# Substitutions at a nanobody interface with a nuclear transport factor 2 family protein

The starting design is a 123-residue nanobody set against a nuclear transport factor 2 family protein from Alphaproteobacteria, mainly through its CDR2 and CDR3 loops. All structures and binding changes here are computed, not measured in the laboratory.

Target: MTVELPGPERLAIEWQCERLVRRFALLSDAGDADGLAALFTEDGVFARPTRPDQPVRGREAIRAAFAARPRDRLTRHFCANTVIDVLGPDRARGHSYVALYTGSAGTGAQGAAAPAADPVQLVGEYRDTFALVDGQWHIAERIGSVTFSFKGASS

Starting nanobody: QVQLVESGGGLVQAGGSLRLSCTASGRTDDILAYAWFRQAPGKERDRVSAIYTYNGKTWYHDSVKGRFTISRDNAKNTVYLQMNSLKPEDTAVYYCAAVGYLHGIDGGEYDYWGQGTQVTVSS

The two are predicted to dock like this:
């Protein structure tokens, strides 16, 4: 039997889990592999939207995968339409859209001009599960998918 | 889908030069970047240089900056790595690699790989 949580407690869990969604995006874009991996449970699972069939399992494996990413890329993950379903006092799930803008990190140009974005960008989704471990909320599983990509007009 | 064929490796004395070539064929219009990787015996494969197709920008690992130059000839679908002032520690199998926009968008690994070409720099 599932016991319904009081409204204020449920709202607090929703906020904590939404914060994890936002921190994932910011830490990923900052290249902070240690901080990003710390968001996951020890046995956490992450599958990139473009490789949903190749999940990375375990906090250390997740850290290593992000640390290996090329540093000559800029990314901005915009997560929106996040809904958190509280399943109990120590479990929740979430669903978000993500718009990912990418480009090369400022090679050659002087500092005032922003580099051009890649001509191809994607819109995808994350489906998450969250767990409370030792008094703190973590991502237990984050599975991405691509909804569509779009390409600018060819020259 | 995309095939990469390297050439130009060989034996060279320290201080010398080599130019590696990588010819791309197949569906190359969706390629975000070409890169050269190298792997020395007992070591992990490392990215040495990259070139982005849509804007021509380049990247170099610190260990090769000023000595190596990556370039691309669009008409020939060929990527080059000019290696100057070669050192014995540059000895490795060099691989040409490419990544498409979709997998390269989220910082993914390179999808297409050549067979590798040996570069040996003698002291």
């Amino acid at each position: 039997m599932t016991v319904e949580l009081p409204g204020p407690e449920r709202l607090a869990i929703e906020w904590q889990c939404e914060r994890l969604v936002r921190r994932f995006a910011l830490l990923s874009d900052a290249g902070d592999a240690d901080g990003l991996a710390a968001l996951f449970t020890e046995d956490g699972v992450f599958a990139r939207p473009t490789r949903p069939d190749q999940p990375v399992r375990g906090r250390e494996a997740i850290r290593a995968a992000f640390a290996a990413r090329p540093r000559d890329r800029l990314t901005r993950h915009f997560c929106a339409n996040t809904v958190i379903d509280v399943l109990g006092p120590d479990r929740a799930r979430g669903h978000s859209y993500v718009a990912l803008y990418t480009g090369s990190a400022g090679t050659g140009a002087q500092g005032a001009a922003a580099p051009a974005a890649d001509p191809v960008q994607l819109v995808g989704e994350y489906r998450d599960t969250f767990a409370l471990v030792d008094g703190q909320w973590h991502i237990a599983e984050r599975i991405g998918s691509v909804t569509f990509s779009f390409k600018g007009a060819s020259s | 889908q995309v095939q990469l064929v390297e050439s130009g490796g060989g034996l060279v004395q320290a201080g010398g030069s080599l130019r590696l070539s990588c010819t791309a064929s197949g569906r190359t219009d969706d390629i975000l970047a070409y890169a050269w990787f190298r792997q020395a015996p007992g070591k992990e494969r490392d990215r040495v240089s990259a070139i982005y197709t849509y804007n021509g920008k380049t990247w170099y690992h610190d260990s090769v900056k000023g000595r190596f130059t990556i370039s691309r000839d669009n008409a020939k679908n060929t990527v080059y790595l000019q290696m100057n002032s070669l050192k014995p520690e540059d000895t490795a199998v060099y691989y040409c690699a490419a990544v498409g926009y979709l997998h390269g968008i989220d910082g993914g690994e390179y999808d297409y790989w050549g067979q590798g070409t040996q570069v040996t720099v003698s002291s």

Numbering is sequential along each chain, not by an antibody scheme. In CDR2, Y52 and W59 lie against the target's D72, and Y54 against its A117–P119 loop. CDR3 rests I105 on the target's strands and pairs D106 and D111 with target R48 and R51. In CDR1, D30 forms a salt bridge with target K151.

## Variant 1

The substitutions are L32->D, Y101->I and L102->G. L32 grazes target R73 and D118, Y101 lies against target D118–V120, and L102 against target T50. The combination is computed to be strongly unfavorable, with no reliable pose. Shrinking two neighboring CDR3 side chains may remove needed packing.

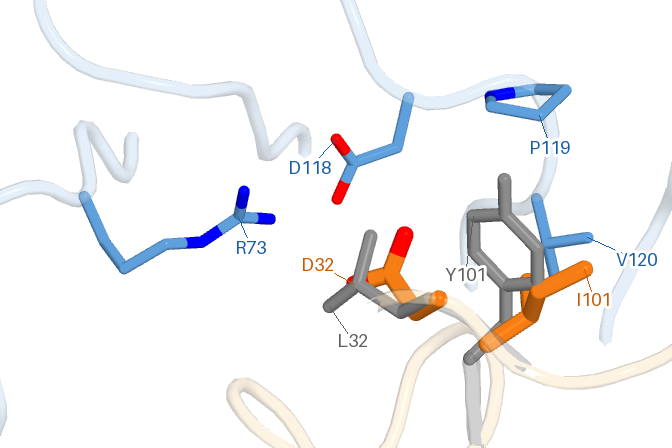
Y101->I and L32->D, laid onto the earlier pose near target R73 and D118–V120, with old side chains gray, new ones orange and target residues blue. These views use one predicted model apiece and draw its polar contacts as dashes; only those that persist from model to model count as bonds in the text.

## Variant 2

L32->N and G104->M alter two residues that only brush target R73, with L32 also near target D118. The pair is computed to be unfavorable. No dependable pose emerges, and such light contacts do not explain the loss.

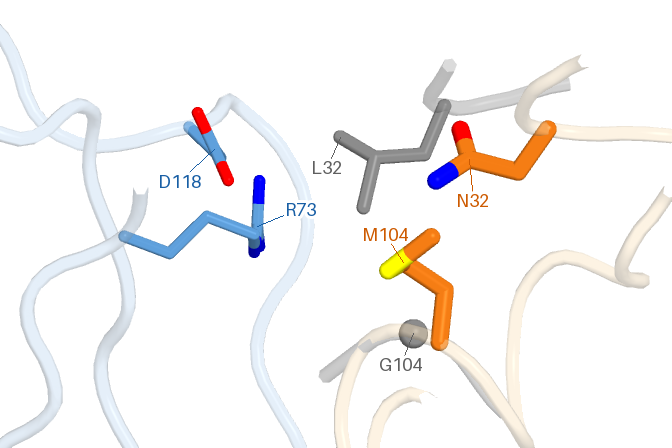
G104->M and L32->N near target R73 and D118.

## Variant 3

N55->D changes a hydrogen-bond partner of target S104, while I105->G removes a side chain resting on target L100, T102 and V120–L122. This is computed to be favorable and becomes the current lead. D55 only skims S104, but the G105 backbone hydrogen-bonds to target R73, and binder D106 gains a salt bridge to target R69. Glycine may let CDR3 settle differently, though neither substitution is tested alone.

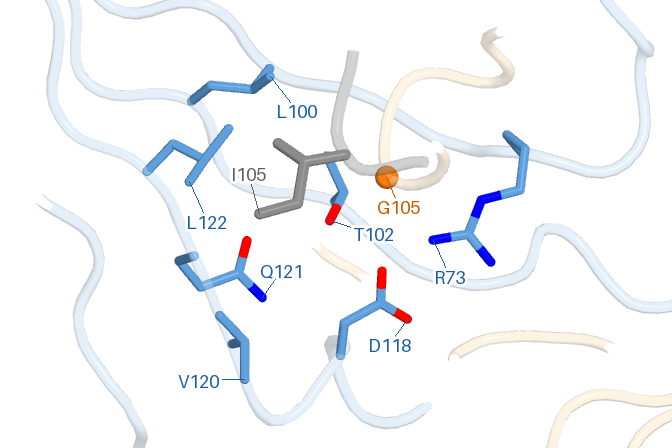
I105->G among target R73, L100, T102, D118 and V120–L122.

## Variant 4

Y54->T, Y101->S and L102->N replace residues that cover target P119, D118–V120, and T50 and L122, respectively. The change is computed to be highly unfavorable, leaving no credible pose. Small polar side chains probably cover these largely nonpolar surfaces poorly.

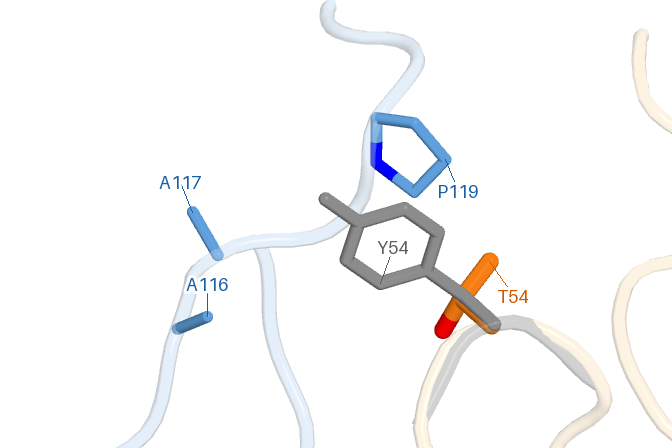
Y54->T, laid onto the earlier pose beside target A116, A117 and P119.

## Variant 5

Three tyrosines change through Y52->L, Y54->R and Y101->F. Y52 hydrogen-bonds to target D72 and leans on R73, while the other two meet target P119. The result is computed to be very unfavorable, and the pose is unresolved. Leucine cannot keep the bond to D72, one of several possible causes.

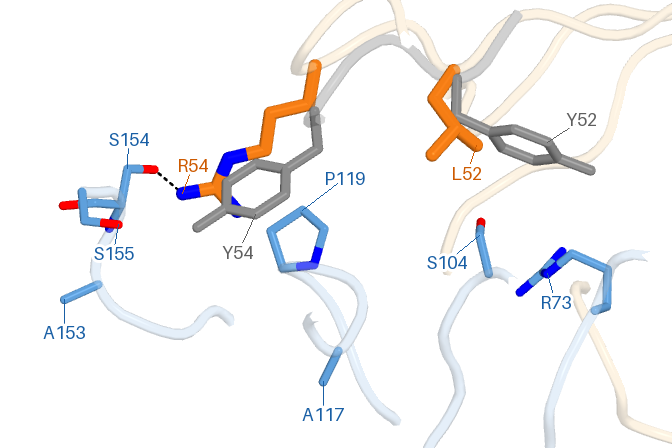
Y54->R and Y52->L with target R73, S104, A117, P119 and A153–S155.

## Variant 6

Y54->F removes the hydroxyl from a ring on target P119, and G104->M adds bulk near target R73. Together they are computed to be unfavorable. F54 lies against target D118 and P119, while M104 merely grazes target R48 and R73. Binder L102 leaves target T50 and H103 loses its backbone bond to target R48, suggesting a disturbed CDR3.

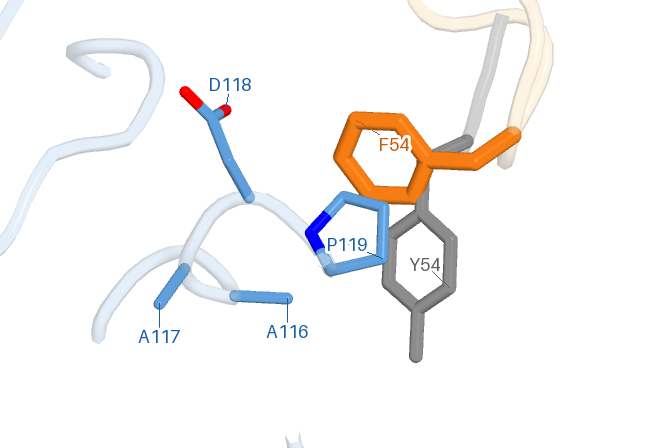
Y54->F beside target A116–P119.

## Variant 7

Y101->M replaces the ring on target D118–V120, and D106->N neutralizes the partner of target R48 and R69. The outcome is computed to be strongly unfavorable, without a trustworthy pose. Losing either the flat ring or the charge could account for it.

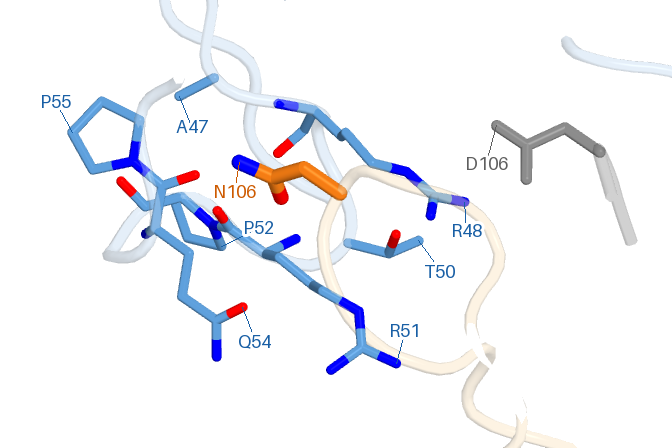
D106->N, laid onto the earlier pose near target R48, T50 and R51.

## Variant 8

Y54->F, at target P119, is now paired with G100->E, at a position with no lasting target contact. The variant is computed to be favorable and becomes the current lead. F54 stays on P119, E100 finds no steady partner, and binder H103 loses a hydrogen bond to target R51. The contacts leave the gain unexplained, although added negative charge may suit this arginine-rich site.

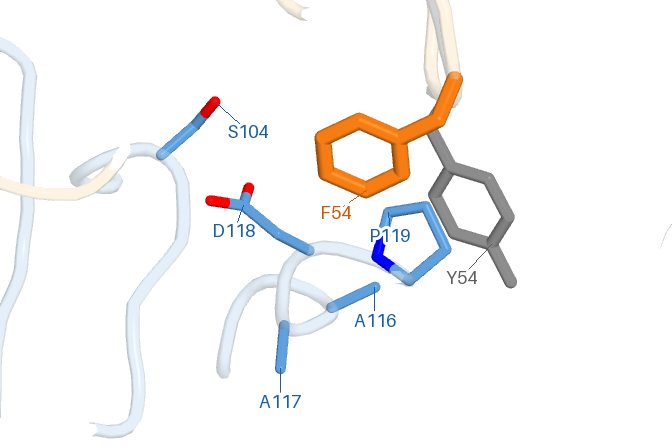
Y54->F with target S104 and A116–P119.

## Variant 9

This variant combines L32->N, H103->S and G104->M. L32 rests on target R73, which G104 brushes, and H103 lies against target T50 and R51, its backbone bonded to R48. The trio is computed to be favorable and takes over as the current lead.

The new side chains make only glancing contacts. Elsewhere, binder D55 gains a salt bridge to target R73 and K57 a hydrogen bond to target S104, while D106 gives up its salt bridges. Since two of these substitutions also appear in variant 2, their effect seems to depend on S103 or the intervening changes.

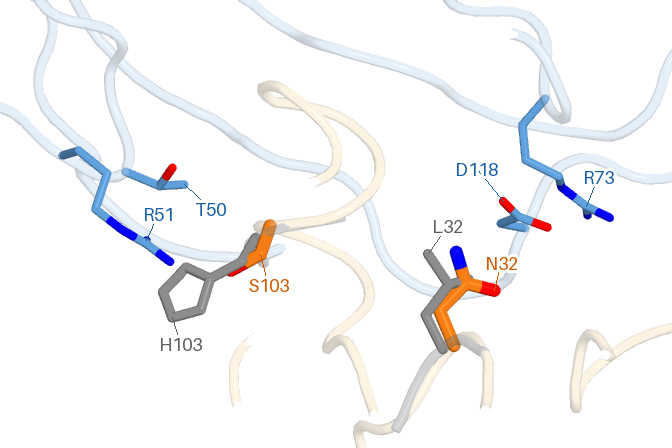
H103->S and L32->N near target T50, R51, R73 and D118.

## Variant 10

F54->Y and D55->N restore two starting residues. F54 covers target A116, D118 and P119, and D55 binds target R73 and S104. The reversal is computed to be very unfavorable. Y54 lies on target A117 and P119, while N55 hardly reaches S104 and cannot form the salt bridge, a plausible cause of the loss.

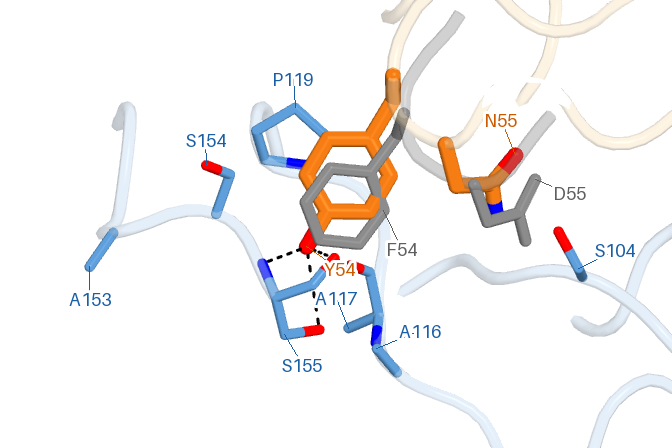
F54->Y and D55->N with target S104, A116, A117, P119 and A153–S155.

## Variant 11

D30->Q, Y52->R and E109->W replace the partners of target K151, of D72 and R73, and of R48 and R51, respectively. They are computed to be highly unfavorable, and the pose shifts. Q30 and R52 hold no steady contact, while W109 settles against target F46, R48, A65, F66 and R69. This new packing apparently cannot repay the lost salt bridges and weakened CDR2 contacts.

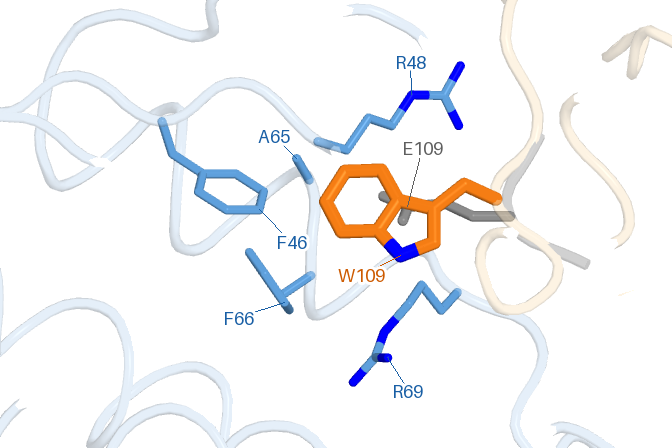
E109->W among target F46, R48, A65, F66 and R69, with the old binder laid onto the new pose.

## Variant 12

Y52->W and D55->E enlarge the residues holding target D72, R73 and S104, and G107->P stiffens the loop near target R48, R69 and P70. The set is computed to be strongly unfavorable, with no reliable pose. Keeping a ring and a charge is not enough here, perhaps because their reach changes or proline distorts CDR3.

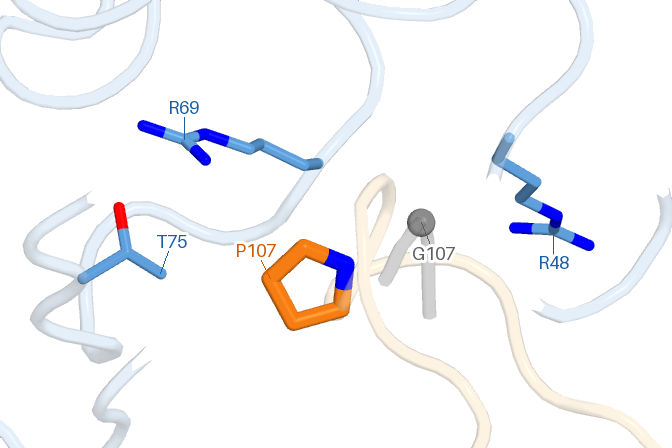
G107->P near target R48, R69 and T75.

## Variant 13

F54->Y, at the target's A116–P119 loop, accompanies D55->S, at target R73 and S104. This too is computed to be very unfavorable. S55 keeps the hydrogen bond to S104 without the salt bridge, and Y54 retains only P119. As in variant 10, the lost charge is suspect but cannot be separated from the added hydroxyl.

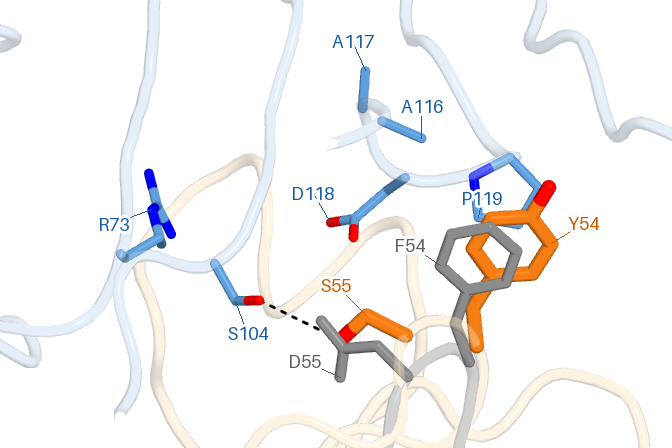
F54->Y and D55->S with target R73, S104 and A116–P119.

## Variant 14

N32->R lengthens a residue that skims target D118, and D106->G strips one that nestles against target R48–T50 and hydrogen-bonds to R48 and T50. The change is computed to be highly unfavorable, and no credible pose remains. Glycine probably forfeits a polar anchor, while arginine may repel nearby target R73.

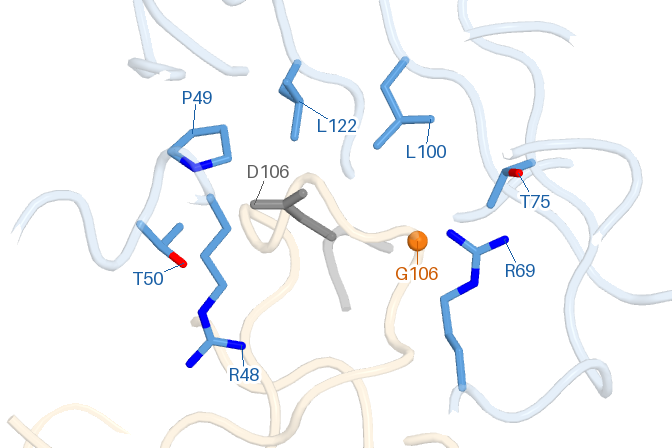
D106->G near target R48–T50, R69, T75, L100 and L122.

## Variant 15

Y52->L and F54->L remove the rings on target D72 and R73 and on target A116, D118 and P119. The pair is computed to be strongly unfavorable, with the pose unresolved. Branched leucines likely replace neither the flat faces nor the tyrosine's hydrogen bond.

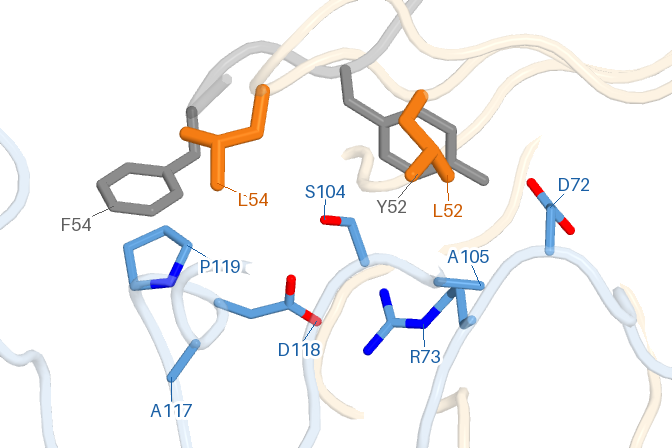
F54->L and Y52->L with target D72, R73, S104, A105 and A117–P119.

## Variant 16

The substitutions are D55->S, L102->F and G105->D. D55 binds target R73 and S104, L102 rests on target V120, L122 and S149, and G105 grazes target T75, L100 and T102. The variant is computed to be unfavorable, with a shifted pose. S55 loses steady contact, F102 spreads over target T50 and V120–L122, and D105 takes up a salt bridge with R73. That puts D105 close to target D118, where repulsion may offset the gain.

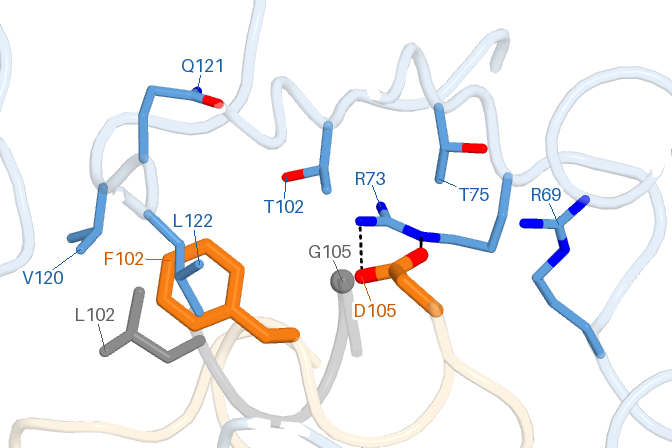
L102->F and G105->D among target R69, R73, T75, T102 and V120–L122.

## Variant 17

F54->Y, at target P119, joins G105->H and G107->L, which replace glycines lightly touching the target's strands and its R48, R69 and P70. The result is computed to be very unfavorable and gives no dependable pose. The larger residues may crowd CDR3 or restrict its backbone.

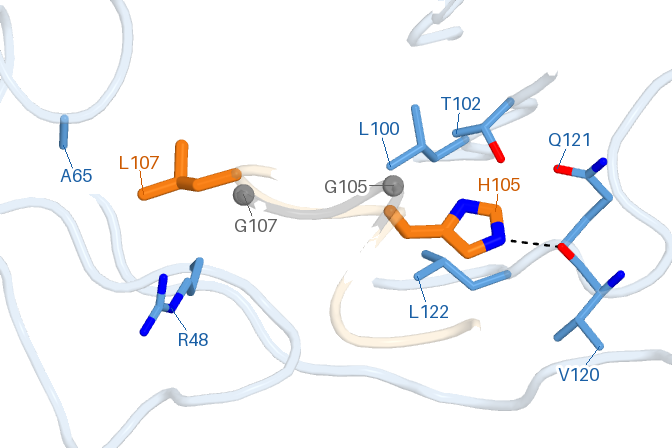
G105->H and G107->L near target R48, A65, L100, T102 and V120–L122.

## Variant 18

F54->K changes the ring on target A116, D118 and P119, while E109->Y and D111->E change partners of target R51, with E109 also bridging R48. The combination is computed to be highly unfavorable. K54 keeps only P119, Y109 lies against target A65, A68 and R69, and E111 bridges both R48 and R51. With those arginines still paired, the missing ring is a plausible cause.

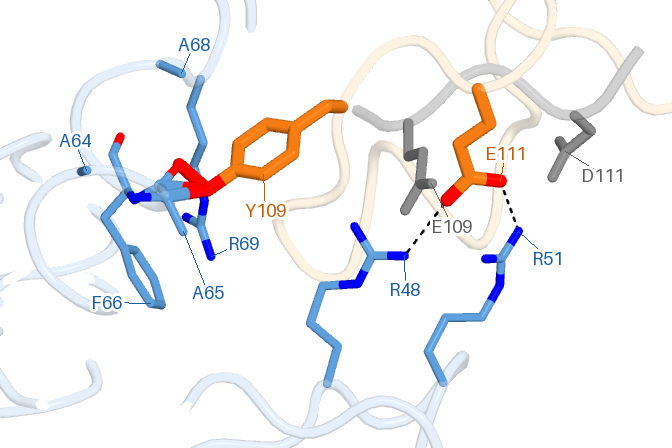
E109->Y and D111->E near target R48, R51, A64–F66, A68 and R69.

## The resulting design

Variant 9 is the best overall, carrying L32->N, Y54->F, N55->D, G100->E, H103->S, G104->M and I105->G. It is computed to be far more favorable than the start, although its predicted interface is only moderately confident.

Final nanobody: QVQLVESGGGLVQAGGSLRLSCTASGRTDDINAYAWFRQAPGKERDRVSAIYTFDGKTWYHDSVKGRFTISRDNAKNTVYLQMNSLKPEDTAVYYCAAVEYLSMGDGGEYDYWGQGTQVTVSS

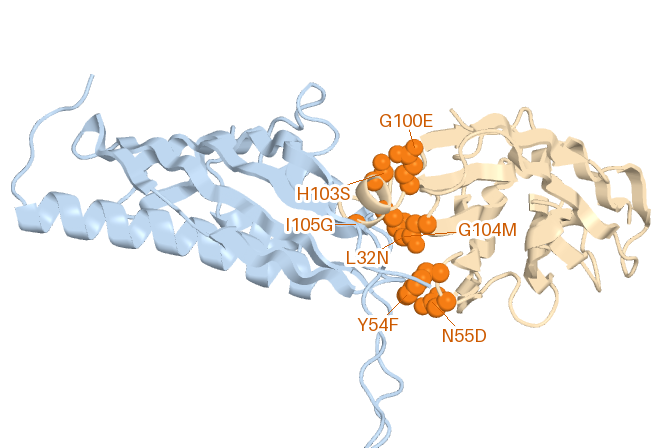
The whole final complex, with the target pale blue, the binder pale orange and side chains that differ from the start as orange spheres.

## What the predictions favor

The predictions favor acidic side chains facing the target's basic ones: D55 at R73, E109 and D111 at R48 and R51, and D30 at K151. Binder D106 anchors target R48–T50 through hydrogen bonds and packing.

They also favor aromatic rings on two target loops, with Y52 at D72 and R73, and F54 and Y101 around P119. Binder R47 and W59 support the D72 contact, and L102 supplies nonpolar packing on target V120 and L122.

Changes to avoid include removing those rings, neutralizing D55 or D106, enlarging the glycines at 105 and 107, and placing an acid near target D118. Because every variant combines substitutions, these preferences remain inferences about individual positions.